The starting design is a 115-residue nanobody directed at anthranilate phosphoribosyltransferase from Campylobacterales, possibly just one domain of it.

Target sequence: MEELDIIKRVFLLAIAKREEGESMQTTIESLVNTGMFDMNEAKQVLEELRASKHIVGDNLSMMGVMVANQAEQEFKQ

Starting nanobody: QLQLVESGGGLVQAGGSMRLSCAASRNVFDFMVGWHRQAPGKQRELVAKISRDTDYYADSVKGRFTISRDNTKNTVYLQMNSLKVEDTAVYYCAAAQIPFLLVYWGQGTQVTVSS

Predicted structure:
């Protein structure tokens, strides 16, 4: 199983920390609005995360939550 | 706080090459660092981005541009090959601190590609 790159981990953490009721589309638009991602990149990252089953529908899977928690601990240093 | 200074821009003929540099005031290893450009009358667009374990390139520059960095010099480079008139723009360096993505911007450097 291939380890997720930093971009995917940033996305999973942002999704994990989104406001209650916020759609995943709104979350990725916020990431794009930072200027550090374009929408085509963001859509591709989401497709890959769905293919790897870190995202199911509009929510993180249990695996997605685990990776997001690990990323949060790594980033907090 | 972080300061970014771009250099290396100028005039170049179509088909030519140019390397841009983005010097950071401190280590940016844990940042995402990107190059953006804004052509006259157009929106600013992300061109390329480097993080610790992955790179990103816009479709319009894939195969022609290469982003790299030298962490010992706190500098990120954009090597631009096979330049086209359409690449004419002001190029900006940006760095975002992970995970909250506080973004710092440089002042920009002009790249002009003549036919």
């Amino acid at each position: 199983m291939e380890e997720l790159d930093i971009i995917k981990r940033v996305f999973l953490l942002a999704i994990a920390k989104r406001e209650e009721g916020e759609s995943m589309q709104t979350t990725i638009e916020s990431l794009v609005n930072t200027g550090m991602f374009d929408m085509n990149e963001a859509k591709q990252v989401l497709e890959e995360l769905r293919a790897s089953k870190h995202i199911v529908g509009d929510n993180l899977s249990m695996m997605g939550v685990m990776v997001a928690n690990q990323a949060e601990q790594e980033f907090k240093q | 706080q972080l300061q970014l200074v771009e250099s290396g821009g100028g005039l170049v003929q179509a088909g030519g090459s140019m390397r841009l540099s983005c010097a950071a005031s401190r280590n940016v290893f844990d940042f995402m660092v990107g190059w953006h450009r804004q052509a006259p009358g157009k929106q600013r667009e992300l061109v390329a981005k480097i993080s610790r374990d992955t790179d990103y390139y816009a479709d319009s520059v894939k195969g022609r541009f290469t982003i790299s960095r030298d962490n010992t010099k706190n500098t990120v480079y954009l090597q631009m090959n096979s330049l086209k008139v359409e690449d004419t723009a002001v190029y900006y360096c940006a760095a975002a601190q992970i995970p909250f993505l506080l973004v710092y911007w440089g002042q920009g450097t002009q790249v002009t590609v003549s036919s």

Every structure and binding effect described here comes from computation, not measurement. Numbering runs sequentially along each chain rather than following an antibody scheme. Target residues are always identified as such, and all others belong to the nanobody.

All three binding loops, the CDRs, touch the target. In CDR1, M32 rests on a hydrophobic patch formed by target I7, M36 and F37. In CDR2, D53 hydrogen-bonds to the backbone of target I6, Y56 hydrogen-bonds to target D38, and K49 and R52 form salt bridges with target E41 and E74, respectively. In CDR3, A96 and V103 meet target M36, while I98 and P99 lie against target F75. The framework contributes too, with H36 hydrogen-bonding to the backbone of target G35.

## Trial 1: positions 52, 53 and 98

The replacements are R to D at position 52, D to Q at position 53 and I to Y at position 98, and predicted binding is impaired. The variant cannot be placed reliably on the target, so its contacts are unknown. Reversing the charge that faces target E74 is a plausible cost, but the three effects cannot be separated. The starting design remains the baseline, the best design so far, on which each trial builds.

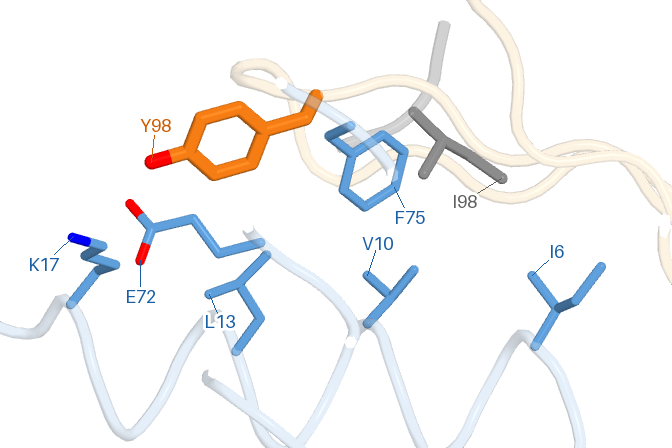
I to Y at position 98 near target I6, V10, L13 and F75, with the old side chain gray, the new one orange and target residues blue. Throughout, dashed lines are the polar contacts of just the one model drawn; the text counts only contacts that most of the models share.

## Trial 2: position 96

When A to L at position 96 is applied, contact with the target is expected to strengthen. Both residues touch target M36, but the larger leucine probably fills this hydrophobic patch better. Contacts shift elsewhere too: D30 gains target F75 and S51 gains target I6, while T54 loses target I7. L96 joins the baseline.

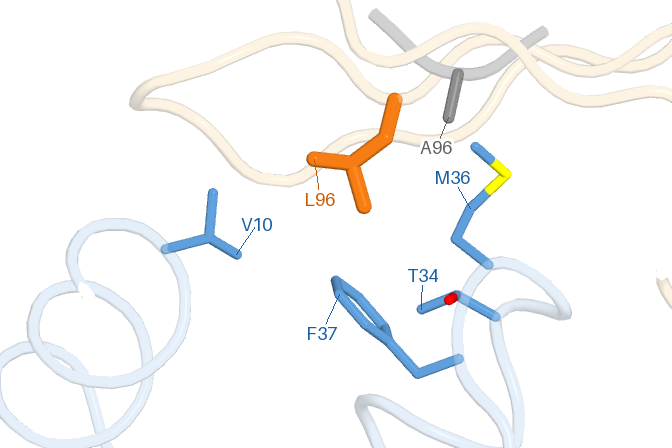
A to L at position 96, with target V10, T34, M36 and F37.

## Trial 3: position 99

For P to A at position 99, predicted binding is higher. In the baseline, proline touches target L13, E72, F75 and K76, and alanine keeps only the last two. These contacts do not explain the gain, though removing proline's backbone constraint may let CDR3 settle more comfortably. A99 is carried forward.

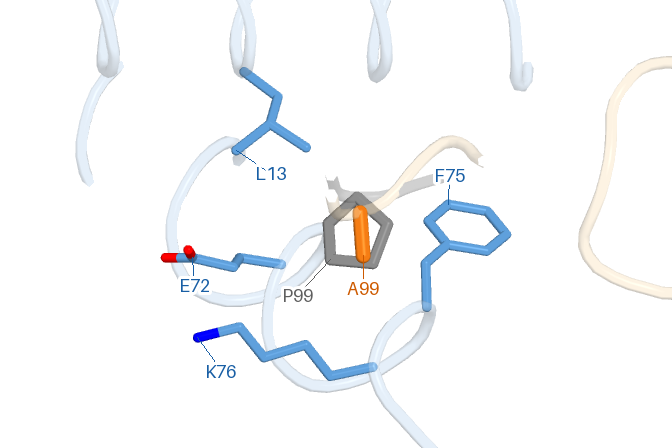
P to A at position 99, with target L13, E72, F75 and K76.

## Trial 4: position 52

The variant with R to I at position 52 is predicted to be a worse binder than the baseline. Arginine lies against target I6 and F75 and pairs with target E74, whereas isoleucine keeps only target I6. Those losses apparently outweigh any relief from removing a positive charge near target R9. R52 stays.

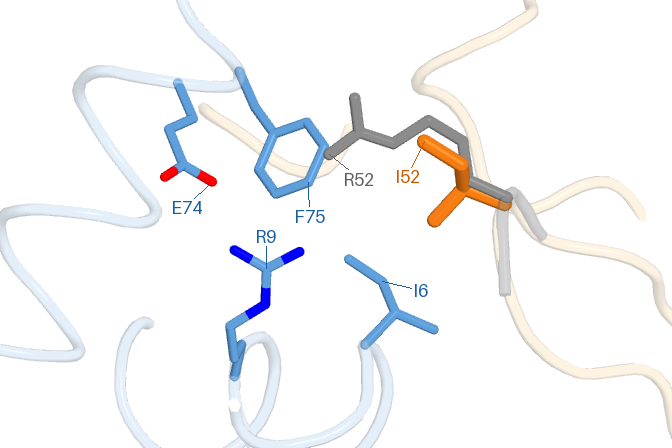
R to I at position 52, with target I6, R9, E74 and F75.

## Trial 5: position 56

With Y to F at position 56, the nanobody is computed to perform like the baseline. Phenylalanine lacks tyrosine's hydroxyl, loses the hydrogen bond to target D38 and makes no lasting contact. That bond seems to add little, perhaps because water can substitute. Y56 is retained.

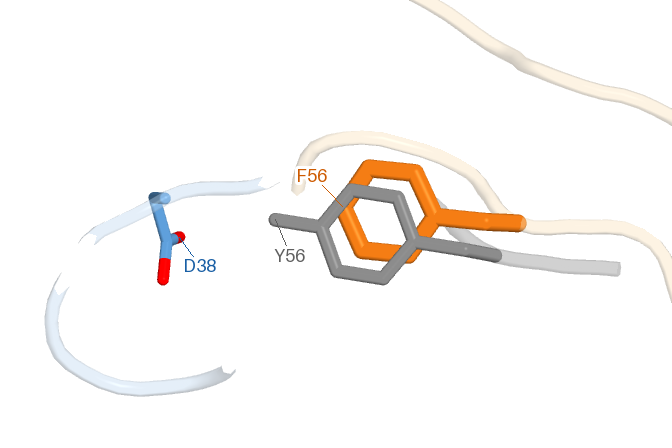
Y to F at position 56, with target D38.

## Trial 6: position 32

The thing to know about M to I at position 32 is that it strengthens the predicted interaction. Isoleucine keeps target M36 and F37 and trades target I7 for I6. Its stiffer, branched side chain may fit this patch with less loss of freedom. Elsewhere, A99 gains a backbone hydrogen bond to target K17. I32 enters the baseline.

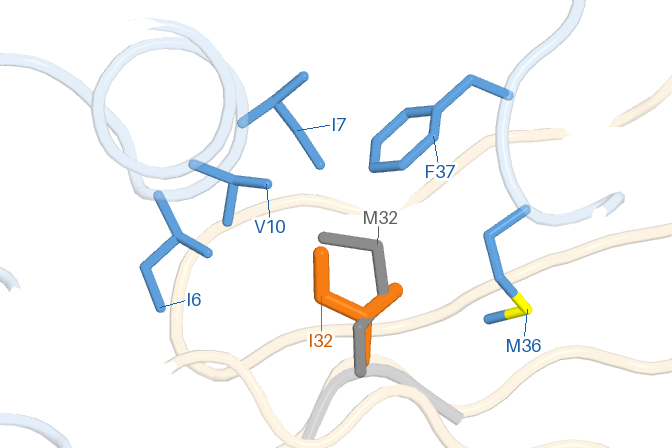
M to I at position 32, with target I6, I7, M36 and F37.

## Trial 7: position 30

In predicted binding, the variant with D to N at position 30 is essentially unchanged. Both residues touch target F75. Asparagine's amide can donate hydrogen bonds, and it makes one to the backbone of target Q77, without evident benefit. The baseline keeps D30.

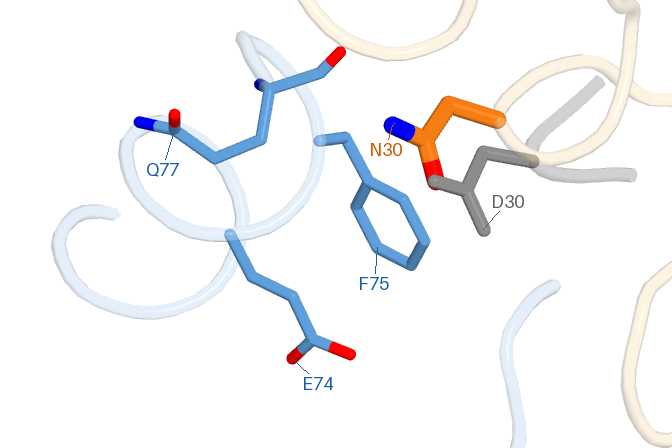
D to N at position 30, with target E74, F75 and Q77.

## Trial 8: positions 55, 56 and 98

When D to P at position 55, Y to T at position 56 and I to Q at position 98 are applied, binding is expected to weaken greatly. Position 55 has no stable target contact before or after, T56 loses the bond to target D38, and Q98 preserves contact with target V10 and F75. S51 and R52 each lose some packing, so proline may be distorting CDR2, although its effect is not isolated. None is kept.

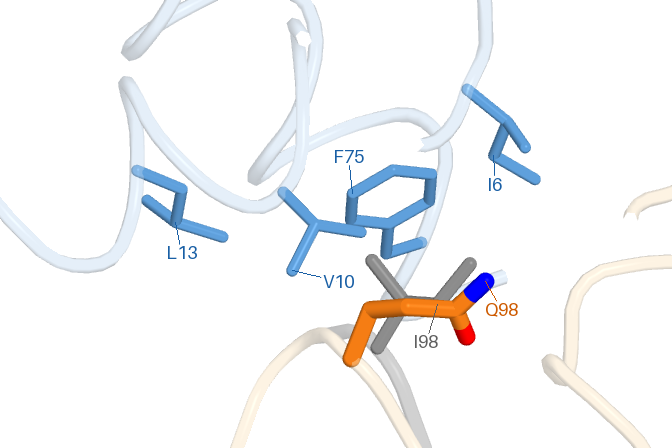
I to Q at position 98, with target I6, V10, L13 and F75.

## Trial 9: position 52

For R to D at position 52, computed binding is lower. Aspartate gives up both the salt bridge to target E74 and the packing against target I6 and F75. Its negative charge might look suited to target R9, but no such pair forms. As with isoleucine, the likely problem is losing arginine's reach and positive charge, and R52 stays.

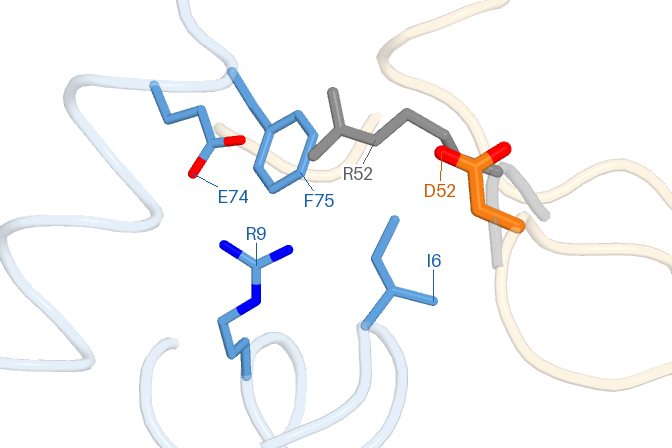
R to D at position 52, with target I6, R9, E74 and F75.

## Trial 10: position 98

The variant with I to Q at position 98 alone is predicted to bind about as well as the baseline. Glutamine keeps target V10 and F75 and adds target I6, a reminder that polar side chains can also pack. F100 gains target K76, while R52 loses target F75 and A99 loses its bond to target K17. I98 stays, and the result points toward the CDR2 replacements as the trouble in trial 8.

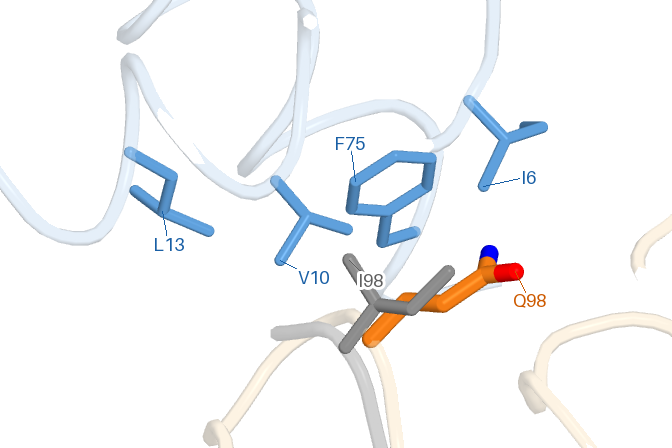
I to Q at position 98, beside target I6, V10, L13 and F75.

## Trial 11: positions 51, 52 and 98

With S to V at position 51, R to D at position 52 and I to Q at position 98, the nanobody is predicted to underperform the baseline. V51 adds target I7 and Q98 holds target V10 and F75. However, D52 lacks the salt bridge to target E74, and neighboring D53 loses its bond to the backbone of target I6. The extra packing apparently cannot compensate, and the set is dropped.

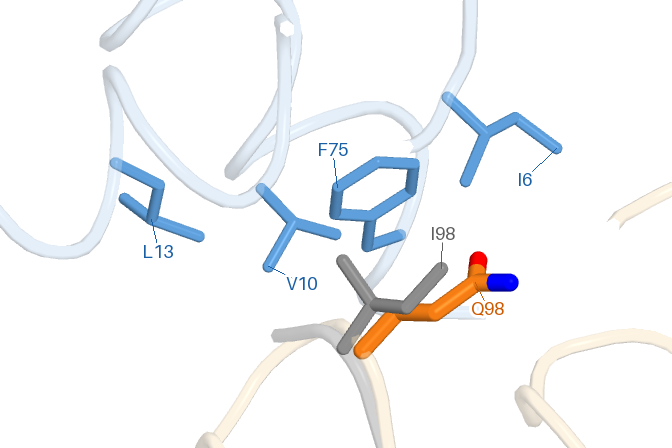
I to Q at position 98, near target I6, V10, L13 and F75.

## Trial 12: position 51

On its own, S to V at position 51 weakens the modelled interaction. Valine touches target I6 as serine does, but I32 loses that residue, and D53 loses both its hydrogen bond there and its contact with target D5. The branched side chain may crowd its neighbors out of position. S51 remains.

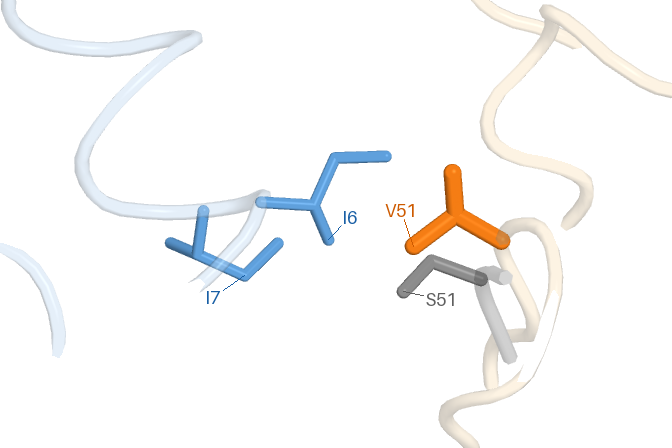
S to V at position 51, with target I6 and I7.

## Trial 13: position 53

With D to G at position 53, predicted binding is impaired. Aspartate sits against target D5 and I6 and bonds to the latter's backbone, while glycine only grazes target I6. I32, R52 and T54 also lose contacts in this area, suggesting that aspartate helps seat its neighbors. The baseline keeps D53.

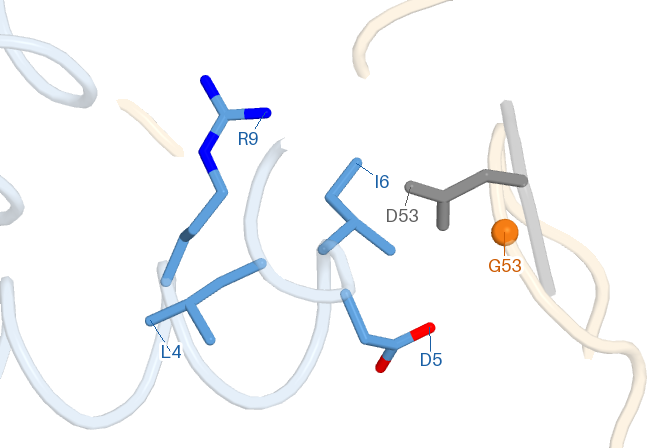
D to G at position 53, with target L4, D5, I6 and R9.

## Trial 14: positions 51, 53 and 98

When S to V at position 51, D to V at position 53 and I to Q at position 98 are combined, binding is expected to weaken sharply. V51 adds target I7 and Q98 keeps target V10 and F75, but V53 has no lasting hold on the target and R52 loses its salt bridge to target E74. Losing both polar anchors could explain the size of the drop. Nothing is carried forward.

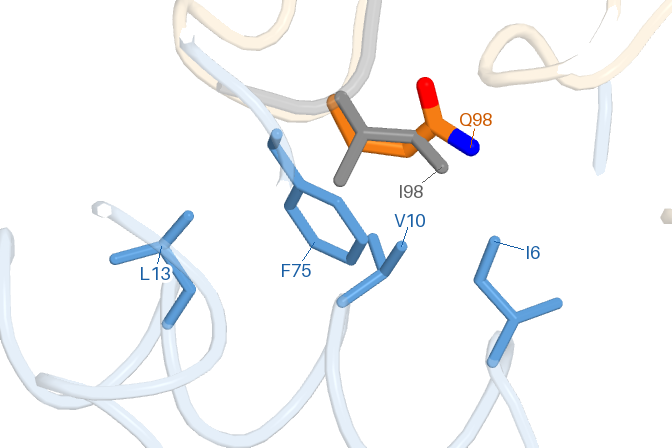
I to Q at position 98, alongside target I6, V10, L13 and F75.

## Trial 15: positions 30, 33 and 98

For D to N at position 30, V to L at position 33 and I to Q at position 98 together, predicted binding is higher. N30 keeps its packing and adds hydrogen bonds to the backbone of target E74, F75 and Q77. Q98 adds target I6, while L33, like valine, only brushes target M36. N30 and Q98 each make little difference alone, so the gain could come from L33 or from the combination. All three join the baseline.

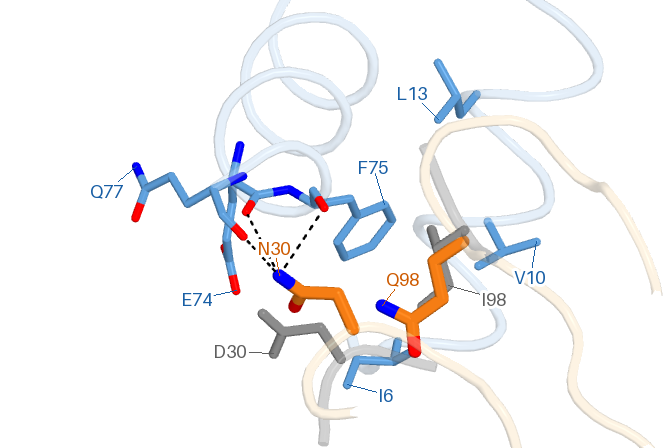
I to Q at position 98 and D to N at position 30, with target I6, V10, E74, F75 and Q77.

## Trial 16: position 53

The variant with D to N at position 53 is modelled as a worse binder than the baseline. Asparagine is nearly aspartate's shape, yet it loses target D5 and the backbone hydrogen bond, and scarcely reaches target I6. The charge may matter, since carboxylates suit the exposed backbone NH groups at the start of a helix, where target I6 sits. D53 stays.

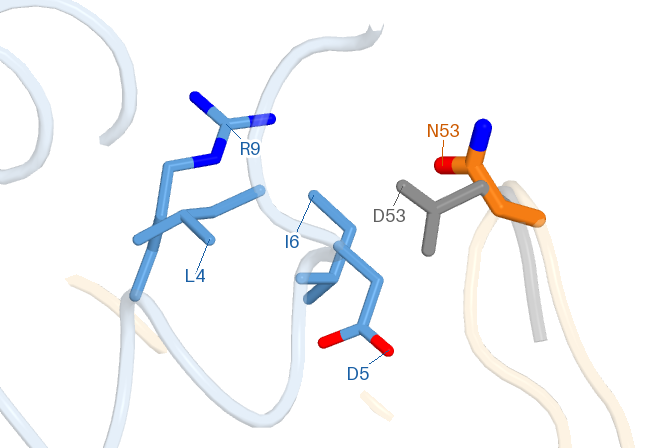
D to N at position 53, with target L4, D5, I6 and R9.

## Trial 17: position 33

With L to A at position 33, the nanobody is predicted to underperform the baseline by a wide margin. Neither residue does more than skim target M36, but the surrounding contacts change. F31 gains target I6, V10 and F75, while N30 loses target F75 and I32 loses target I6. Bulk at position 33 probably supports the shape of CDR1. L33 is retained.

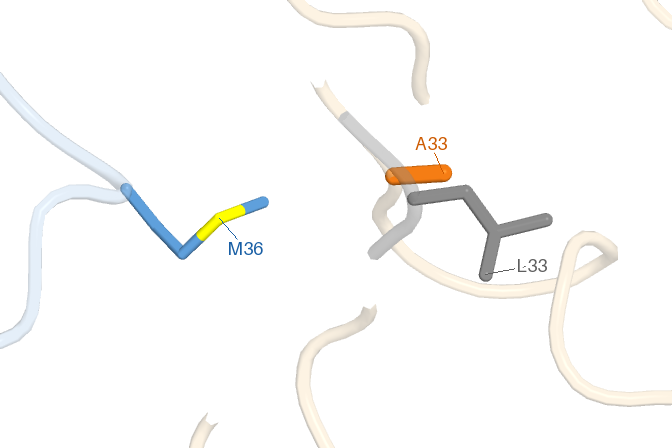
L to A at position 33, with target M36.

## Trial 18: position 53

The point about D to T at position 53 is that it weakens the predicted interaction. Threonine preserves the packing against target D5 and I6 and the backbone hydrogen bond, so the contacts do not explain the result. Like glycine and asparagine, however, it lacks a negative charge. D53 remains.

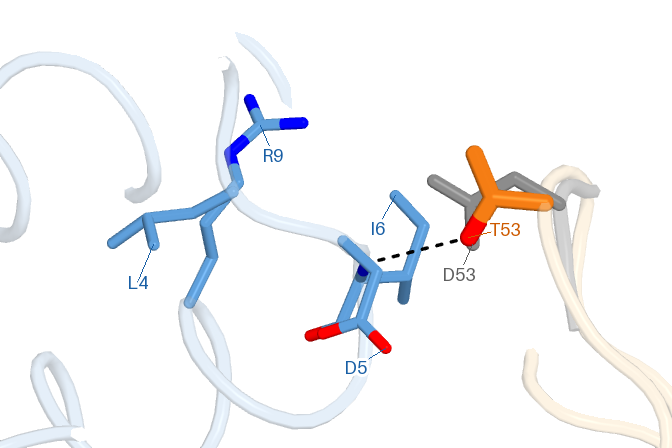
D to T at position 53, with target L4, D5, I6 and R9.

## Trial 19: position 101

For L to V at position 101, computed binding is about steady. Leucine rests on target A14, whereas the shorter valine makes only glancing contact with target V10, A14, L31 and T34. Close packing here appears dispensable. The baseline keeps L101.

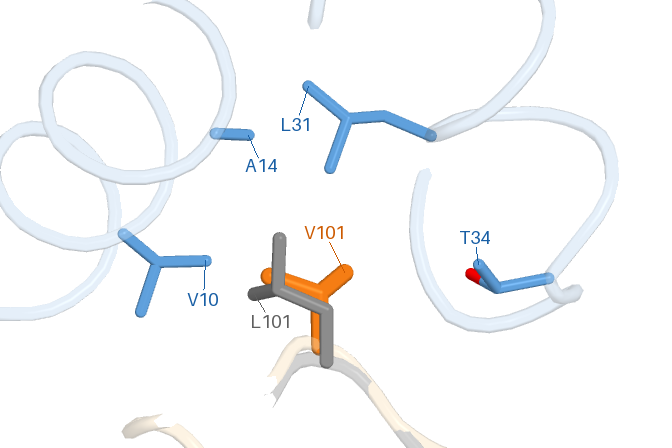
L to V at position 101, with target V10, A14, L31 and T34.

## The resulting design and what the target favors

The best design is the one from trial 15, which is predicted to bind far better than the start and has a confidently modelled interface. It carries the new residues N30, I32, L33, L96, Q98 and A99.

Final nanobody: QLQLVESGGGLVQAGGSMRLSCAASRNVFNFILGWHRQAPGKQRELVAKISRDTDYYADSVKGRFTISRDNTKNTVYLQMNSLKVEDTAVYYCAALQQAFLLVYWGQGTQVTVSS

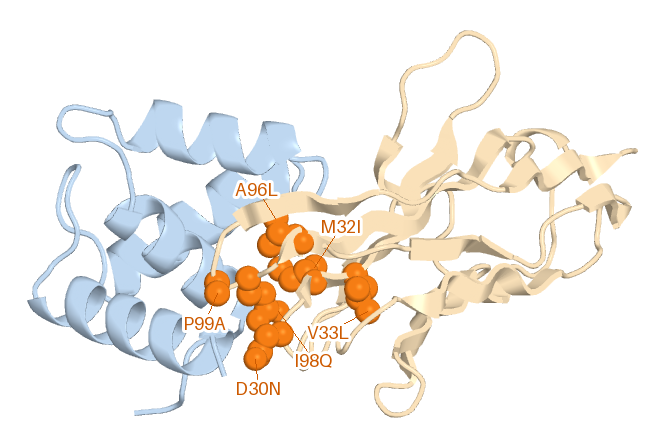
The whole final complex, with the target pale blue, the nanobody pale orange and side chains that differ from the start as orange spheres.

The predictions favor a hydrophobic center with well-placed polar anchors. Branched aliphatic residues, I32 and L96, suit the patch around target M36 and F37. Position 52 favors a long, positive side chain that reaches target E74, and position 53 favors aspartate against the backbone of target I6. Near target F75, alanine is preferred to proline at position 99, while the amides N30 and Q98 are favored as part of a set with L33. H36 and K49 keep their polar contacts in the final design, though their importance is untested.

Positions 56 and 101 tolerate the conservative replacements tried. The predictions argue against valine in place of the small S51, against removing the charge at 52 or 53, and against shrinking position 33 to alanine, even though that side chain hardly meets the target.